Interviewer: The target is a Mor transcription activator domain-containing protein from Pseudomonas cavernae: MVQNLASRMGIYGAFTIAKAMGGTSTYIPKGEICEAGKNLIEKIGSKQLVQGLIKYYGGEVLYIPSCSAVERALRNIEIHHAAEAGISAGRSMNKIVNDLATLYQLSDRHIWIILKRPPATSRHSPAGNANSLHAHLKTTPEIH

The starting binder is an antibody Fv: VH: QVQLVQSGAEVKKPGASVKVSCKASGYSIENIDLSWVRQAPGQGLEWMGVIFPGGEPKYAQKLQGRVTMTTDTSTSTAYMELRSLRSDDTAVYYCARDQAFRLDVWGQGTTVTVSS VL: DIQMTQSPSSLSASVGDRVTITCRASEDILMFLSWYQQKPGKAPKLLIYAANKLETGVPSRFSGSGSGTDFTLTISSLQPEDFATYYCQQDLSKITFGQGTKLEIK

Predicted starting complex, target first:
Amino acid sequence: MVQNLASRMGIYGAFTIAKAMGGTSTYIPKGEICEAGKNLIEKIGSKQLVQGLIKYYGGEVLYIPSCSAVERALRNIEIHHAAEAGISAGRSMNKIVNDLATLYQLSDRHIWIILKRPPATSRHSPAGNANSLHAHLKTTPEIH
Amino acid sequence: QVQLVQSGAEVKKPGASVKVSCKASGYSIENIDLSWVRQAPGQGLEWMGVIFPGGEPKYAQKLQGRVTMTTDTSTSTAYMELRSLRSDDTAVYYCARDQAFRLDVWGQGTTVTVSS
Amino acid sequence: DIQMTQSPSSLSASVGDRVTITCRASEDILMFLSWYQQKPGKAPKLLIYAANKLETGVPSRFSGSGSGTDFTLTISSLQPEDFATYYCQQDLSKITFGQGTKLEIK
């Protein structure tokens, strides 16, 4: 599930994992020093992400969602944040929807559907600070 | 092909007003978010405000009360009027189309000189 | 308002050099950042939008990267026509521009 993986690994972490291994079921070892752990580090290109996978899923066979499913989830988070910011800046909702539709190559109706649903997770603040928390969630928060 | 063509250079005295026009061709002005951006000599770009299709304009806080942005859809022309001119309003004034989170089409610029 | 800070303010380079210009936002602007090129006496020209998307007709030696608060414009092999001033701009919330980076011939 995109939501489960993203809530534990972050949406960008989920995207990185899905880009390497999406659409497969993969055994997650209990430690990184074994051959399976070294293979995961090599495929994913991030020791940190593999450590997270071991922490949450060690000893399990994990279905990794397709790269396209994670891309859609990330896209939808971006659309929600941009719409919120545009409304705060005084732009009309219809214009925001039209601009997002053009940028992401989606229909206006599809953008409205996305905005009526909560995003899978929130982005972290680049400042790394909890005081920018509106729609942003830490790596452990629930998916909405 | 979308083009934005602006009115010619203006010389004004302090306290006067200036009204710059921006005519759109190849695209209906009723579907354009149009930003106005100015640039003082040797300085960077400064956003002045935007006029939304069918909506209220939004202005940079620094210019609130001195600027009015309007459109005339029958002529596909936008206007920016800056009142109570000061010497530090000397700049090149641009109109630019804001489309899909970028300023993709710019007018050629209108030089406004404010001098005694 | 969101402040955009460019670095460096000016840069000297030779034809053929790889040039990197950075832009930092005071707040998370996701990927809603554009780069513009401006030559003296001319209007700015859009190069990059959505942080990394190349505008039509812009040479592939130009590229953009970054998201959130830290962004980079790269010119992979500098050409004589690339000597200009470069601006970053955020369009997430009320437009703001960086102060500009002047790229000069060495």

With each chain numbered sequentially, what is the site?

Designer: It is mostly helical. The light-chain loops meet the target around Glu78, His81, Ala82, Ala85 and Leu103. The heavy-chain loops cover Gly90 and Arg91, in a target loop, and the helix from Lys95 to Leu103. All structures and binding changes here are computed predictions rather than measurements.

Interviewer: What does light-chain Ile95→Trp in CDR-L3 do?

Designer: It is predicted to improve binding. Isoleucine makes no lasting target contact, whereas tryptophan reaches the target's Arg91, whose flat, charged end plausibly suits an aromatic ring. This variant becomes the current lead.

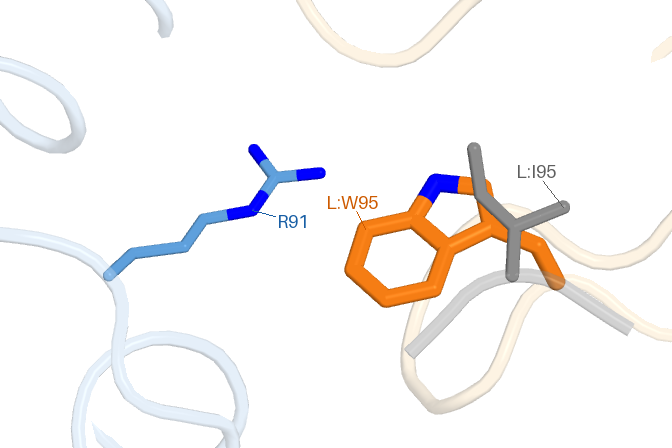
Light-chain Ile95→Trp beside target Arg91, with the old side chain gray, the new one orange and the target blue. These views use one predicted model apiece and draw its polar contacts as dashes; the description keeps to bonds found in a majority of the models.

Interviewer: What about heavy-chain Asp33→Asn with light-chain Leu92→Phe?

Designer: The pair scores far below the current lead, with no reliable bound structure. Asp33 in CDR-H1 forms salt bridges with target Arg91 and Lys95, while Leu92 in CDR-L3 rests on target Ala82 and Ala85. Lost charge, added bulk or both could be responsible.

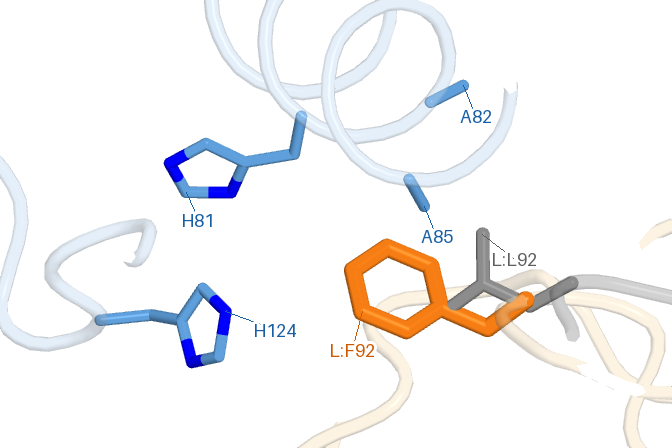
Light-chain Leu92→Phe with target His81, Ala82, Ala85 and His124.

Interviewer: And heavy-chain Phe101→Trp in CDR-H3?

Designer: That is predicted to weaken binding. Phenylalanine sits against target Ala82, Asp99, Leu100 and Leu103. Tryptophan trades Leu103 for Ile96, and neighboring heavy-chain Ala100 loses target Thr102, suggesting that the larger ring disturbs a close fit.

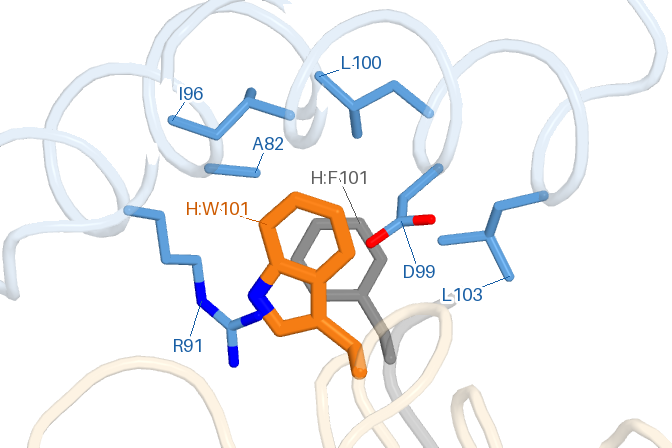
Heavy-chain Phe101→Trp among target residues including Ala82, Ile96, Leu100 and Leu103.

Interviewer: How does heavy-chain Phe52→Val fare with heavy-chain Ala100→Thr?

Designer: Together they are predicted to be very harmful, and their placement on the target is uncertain. Phe52 in CDR-H2 covers target Ala89, Gly90 and Arg91. Ala100 in CDR-H3 touches target Thr102 and hydrogen-bonds through its backbone to Asp99. Valine may cover too little, or branched threonine may crowd the helix.

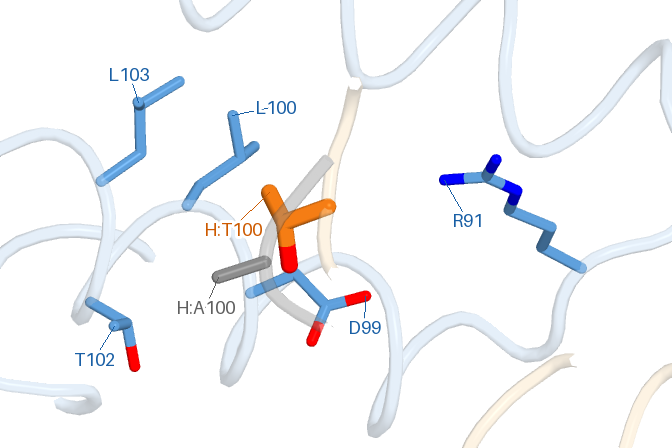
Heavy-chain Ala100→Thr with nearby target residues including Asp99 and Thr102.

Interviewer: What happens with heavy-chain Glu56→Lys in CDR-H2?

Designer: It scores about level with the current lead, which stays. Neither side chain holds a target contact, which may explain why reversing the charge matters little.

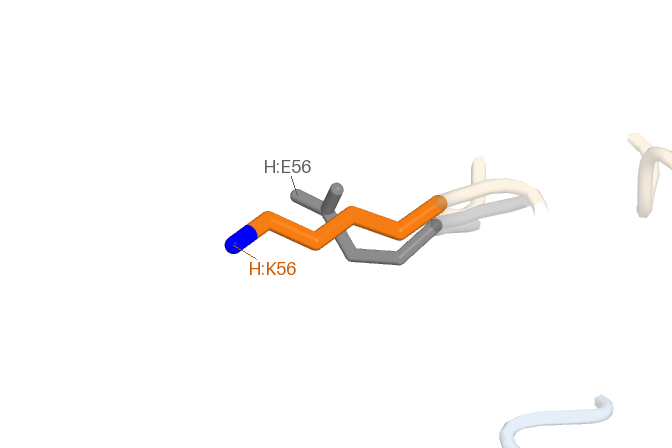
Heavy-chain Glu56→Lys, with the old binder laid onto the new pose and no target residue close enough to draw.

Interviewer: How about heavy-chain Asp98→Glu with light-chain Met31→Lys?

Designer: This variant is predicted to strengthen binding. In CDR-H3, the longer glutamate keeps the salt bridge to target Arg91 and adds one to Lys95, despite nearing the negative Asp99. In CDR-L1, lysine preserves methionine's packing against target Glu78 and Tyr104 and pairs with Glu78's charge. Either new salt bridge may help, and both mutations enter the current lead.

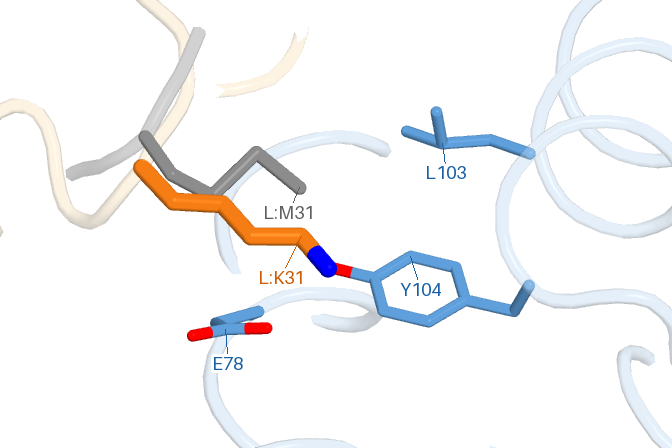
Light-chain Met31→Lys with target Glu78, Leu103 and Tyr104.

Interviewer: What does heavy-chain Glu56→Lys do in this background?

Designer: It is predicted to be harmless but brings no gain, so it is left out. The position still has no stable contact with the target.

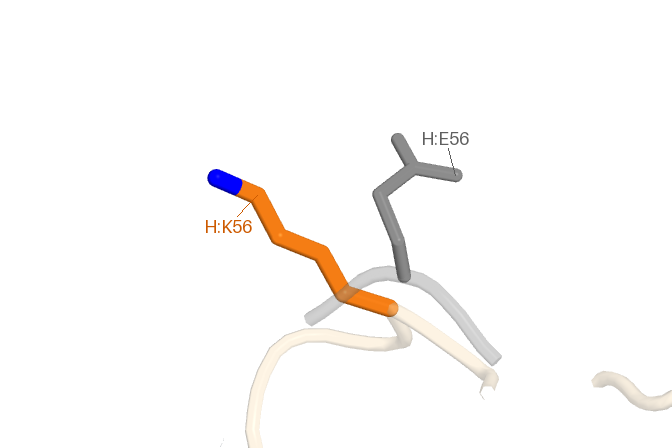
Heavy-chain Glu56→Lys, with no target residue near enough to show.

Interviewer: And heavy-chain Phe52→Gln with light-chain Asp28→Glu?

Designer: Predicted binding is essentially unchanged, and neither is kept. Glutamine retains target Arg91 but gives up Ala89 and Gly90. Position 28 in CDR-L1 goes from grazing target Tyr12 to grazing His81. Full aromatic coverage of the target loop seems dispensable in this combination.

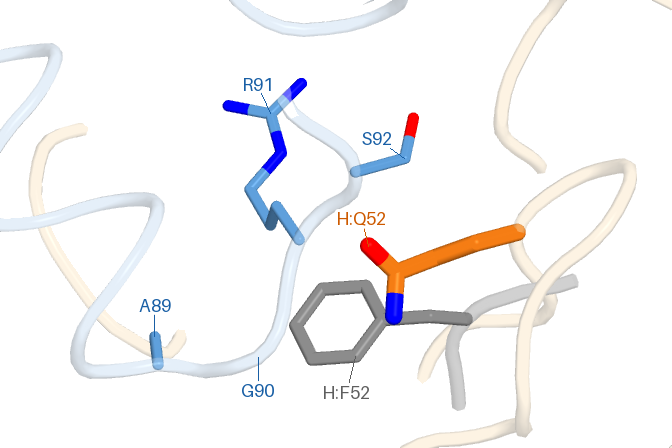
Heavy-chain Phe52→Gln beside target Ala89, Gly90, Arg91 and Ser92.

Interviewer: What about heavy-chain Ala100→Pro?

Designer: It is predicted to impair binding severely, leaving no trustworthy pose. Proline lacks a backbone NH and restricts loop shape, so it probably disrupts the hydrogen bond that alanine's backbone makes to target Asp99.

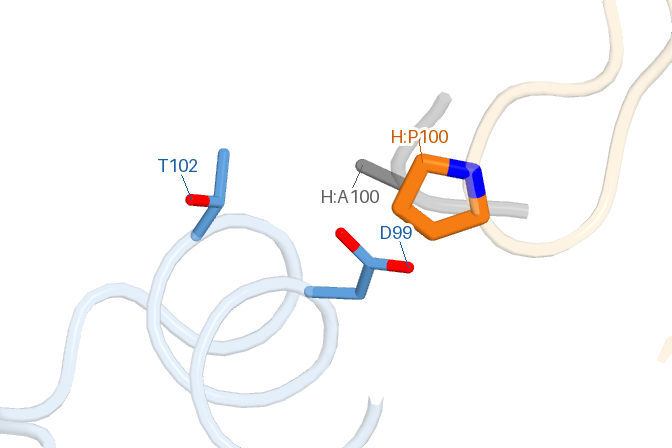
Heavy-chain Ala100→Pro with target Asp99 and Thr102.

Interviewer: How do heavy-chain Phe52→Leu and light-chain Tyr49→Val do?

Designer: They score below the current lead. Leucine keeps only target Arg91. Valine, in the framework, still touches target Leu103, but light-chain Lys53 no longer does. Since glutamine at heavy-chain 52 sheds the same loop contacts without an overall penalty, thinner packing around Leu103 is a possible cause, though neither mutation is isolated.

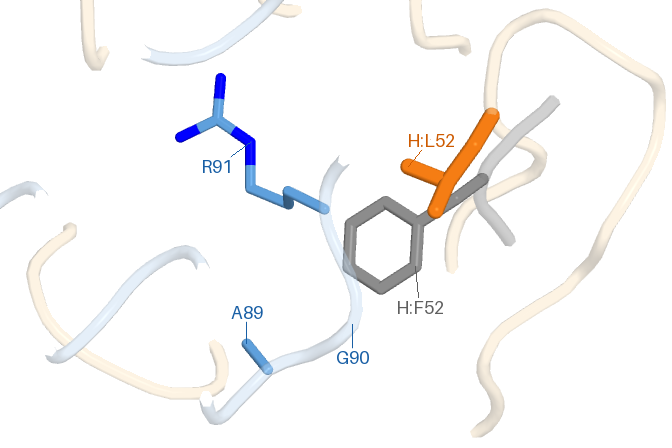
Heavy-chain Phe52→Leu with target Ala89, Gly90 and Arg91.

Interviewer: What comes of heavy-chain Phe101→Thr with light-chain Phe32→Thr?

Designer: Predicted binding weakens sharply, and no dependable complex emerges. Both original rings lie against target Ala82 and Leu103, with Phe101 also reaching Leu100 and Phe32, in CDR-L1, reaching Glu78. Small, polar threonines probably leave this hydrophobic patch poorly filled.

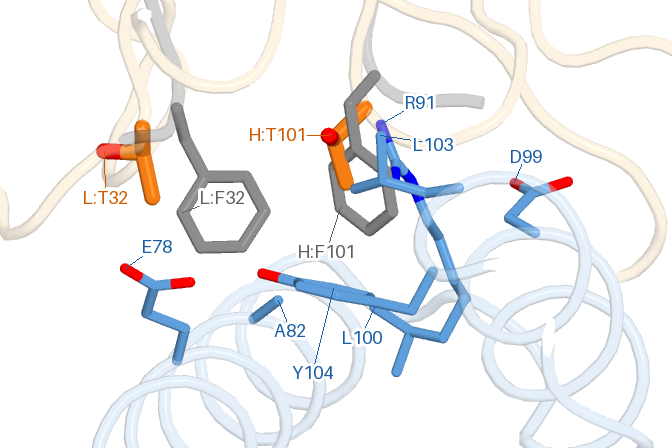
Heavy-chain Phe101→Thr and light-chain Phe32→Thr near target residues including Glu78, Ala82, Leu100 and Leu103.

Interviewer: And heavy-chain Ala100→Tyr?

Designer: It is predicted to be harmful. Tyrosine lies against target Asp99 and Thr102, but the backbone hydrogen bond disappears, and light-chain Phe32 loses target Leu103. The bulky ring may keep CDR-H3 from settling closely.

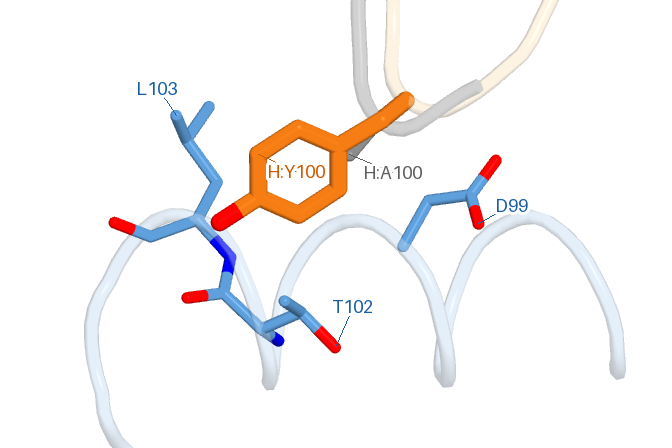
Heavy-chain Ala100→Tyr with target Asp99, Thr102 and Leu103.

Interviewer: What about heavy-chain Leu103→Phe with light-chain Leu30→Tyr and Lys94→Leu?

Designer: The combination scores above the current lead and replaces it. Tyr30 in CDR-L1 keeps target Glu78 and His81, swaps Tyr12 for Ile77, and adds a hydrogen bond to His81, which leucine's side chain cannot make. Light-chain Asp28 now hydrogen-bonds to Tyr12. Leu94 in CDR-L3 finds target Ala89, where lysine had no firm contact, while heavy-chain 103 in CDR-H3 has none before or after. The new contacts may outweigh the loss of light-chain Lys31's salt bridge, but no single mutation can take the credit.

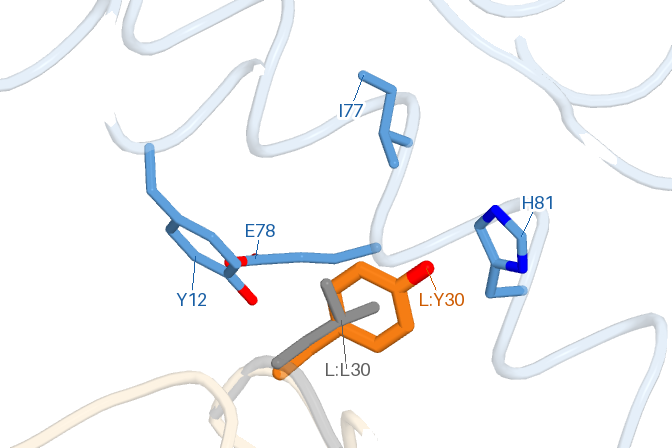
Light-chain Leu30→Tyr with target Tyr12, Ile77, Glu78 and His81.

Interviewer: Does light-chain Ser93→Ile in CDR-L3 change anything?

Designer: It is predicted to be neutral and is not adopted. Both residues only brush target Ala85, so the extra hydrophobic surface apparently finds little use.

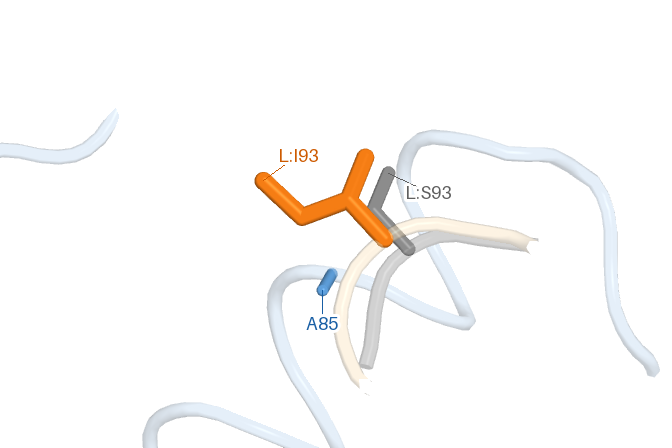
Light-chain Ser93→Ile beside target Ala85.

Interviewer: And heavy-chain Arg102→Gln with light-chain Tyr49→Phe and Trp95→Gly?

Designer: This variant scores about the same, so the current lead stands. Position 102 in CDR-H3 loses only a glancing contact with target Leu103, and Phe49 still packs there, suggesting that the tyrosine hydroxyl is dispensable. Trp95 no longer has a steady target contact by this stage, which may explain why glycine is tolerated. Target Lys95 switches its salt bridge from heavy-chain Glu98 to Asp33.

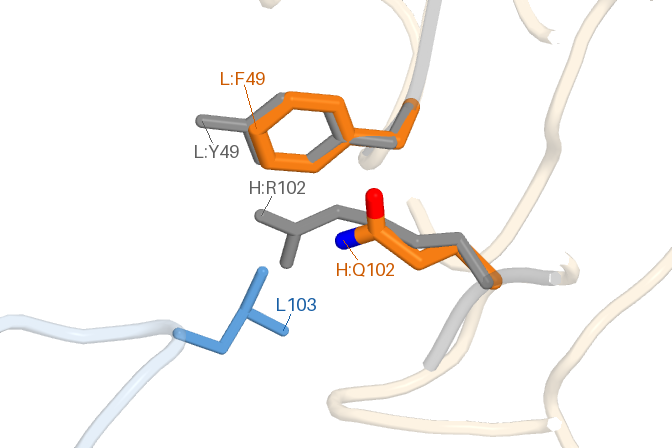
Light-chain Tyr49→Phe and heavy-chain Arg102→Gln with target Leu103.

Interviewer: Which design is best overall?

Designer: It carries heavy-chain Asp98→Glu and Leu103→Phe with light-chain Leu30→Tyr, Met31→Lys, Lys94→Leu and Ile95→Trp. It scores far above the start, with moderate confidence in the predicted interface.

Its sequence is: VH: QVQLVQSGAEVKKPGASVKVSCKASGYSIENIDLSWVRQAPGQGLEWMGVIFPGGEPKYAQKLQGRVTMTTDTSTSTAYMELRSLRSDDTAVYYCAREQAFRFDVWGQGTTVTVSS VL: DIQMTQSPSSLSASVGDRVTITCRASEDIYKFLSWYQQKPGKAPKLLIYAANKLETGVPSRFSGSGSGTDFTLTISSLQPEDFATYYCQQDLSLWTFGQGTKLEIK

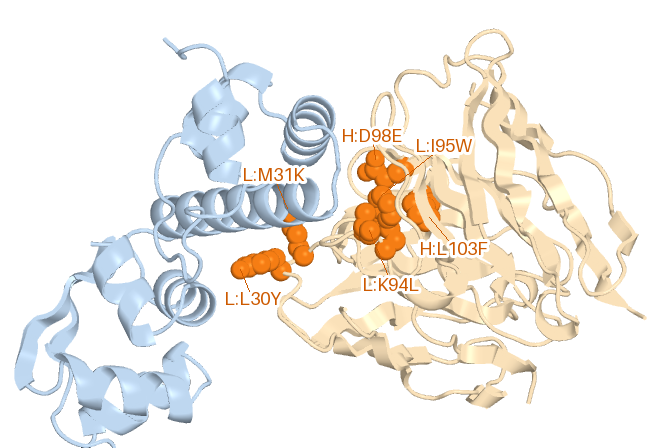
The final complex, with the target pale blue, the binder pale orange and side chains that differ from the start as orange spheres.

Interviewer: So what does this target want from a binder?

Designer: The predictions favor phenylalanines at heavy-chain 101 and light-chain 32 over the target's Ala82, Leu100 and Leu103 patch, with an aromatic ring at light-chain 49 beside them. They favor acids at heavy-chain 33 and 98 facing target Arg91 and Lys95, and a small alanine at heavy-chain 100 whose backbone can bond to Asp99.

Around that center, the favored light-chain residues are Tyr30 at target His81, Lys31 at Glu78 and Tyr104, and leucines at 92 and 94 against the target's alanines. Much of that evidence comes from combined mutations.

The predictions argue against proline or bulk at heavy-chain 100, tryptophan at heavy-chain 101, and replacing both central phenylalanines with small polar residues. Peripheral changes at heavy-chain 56 or light-chain 93 offer no predicted gain.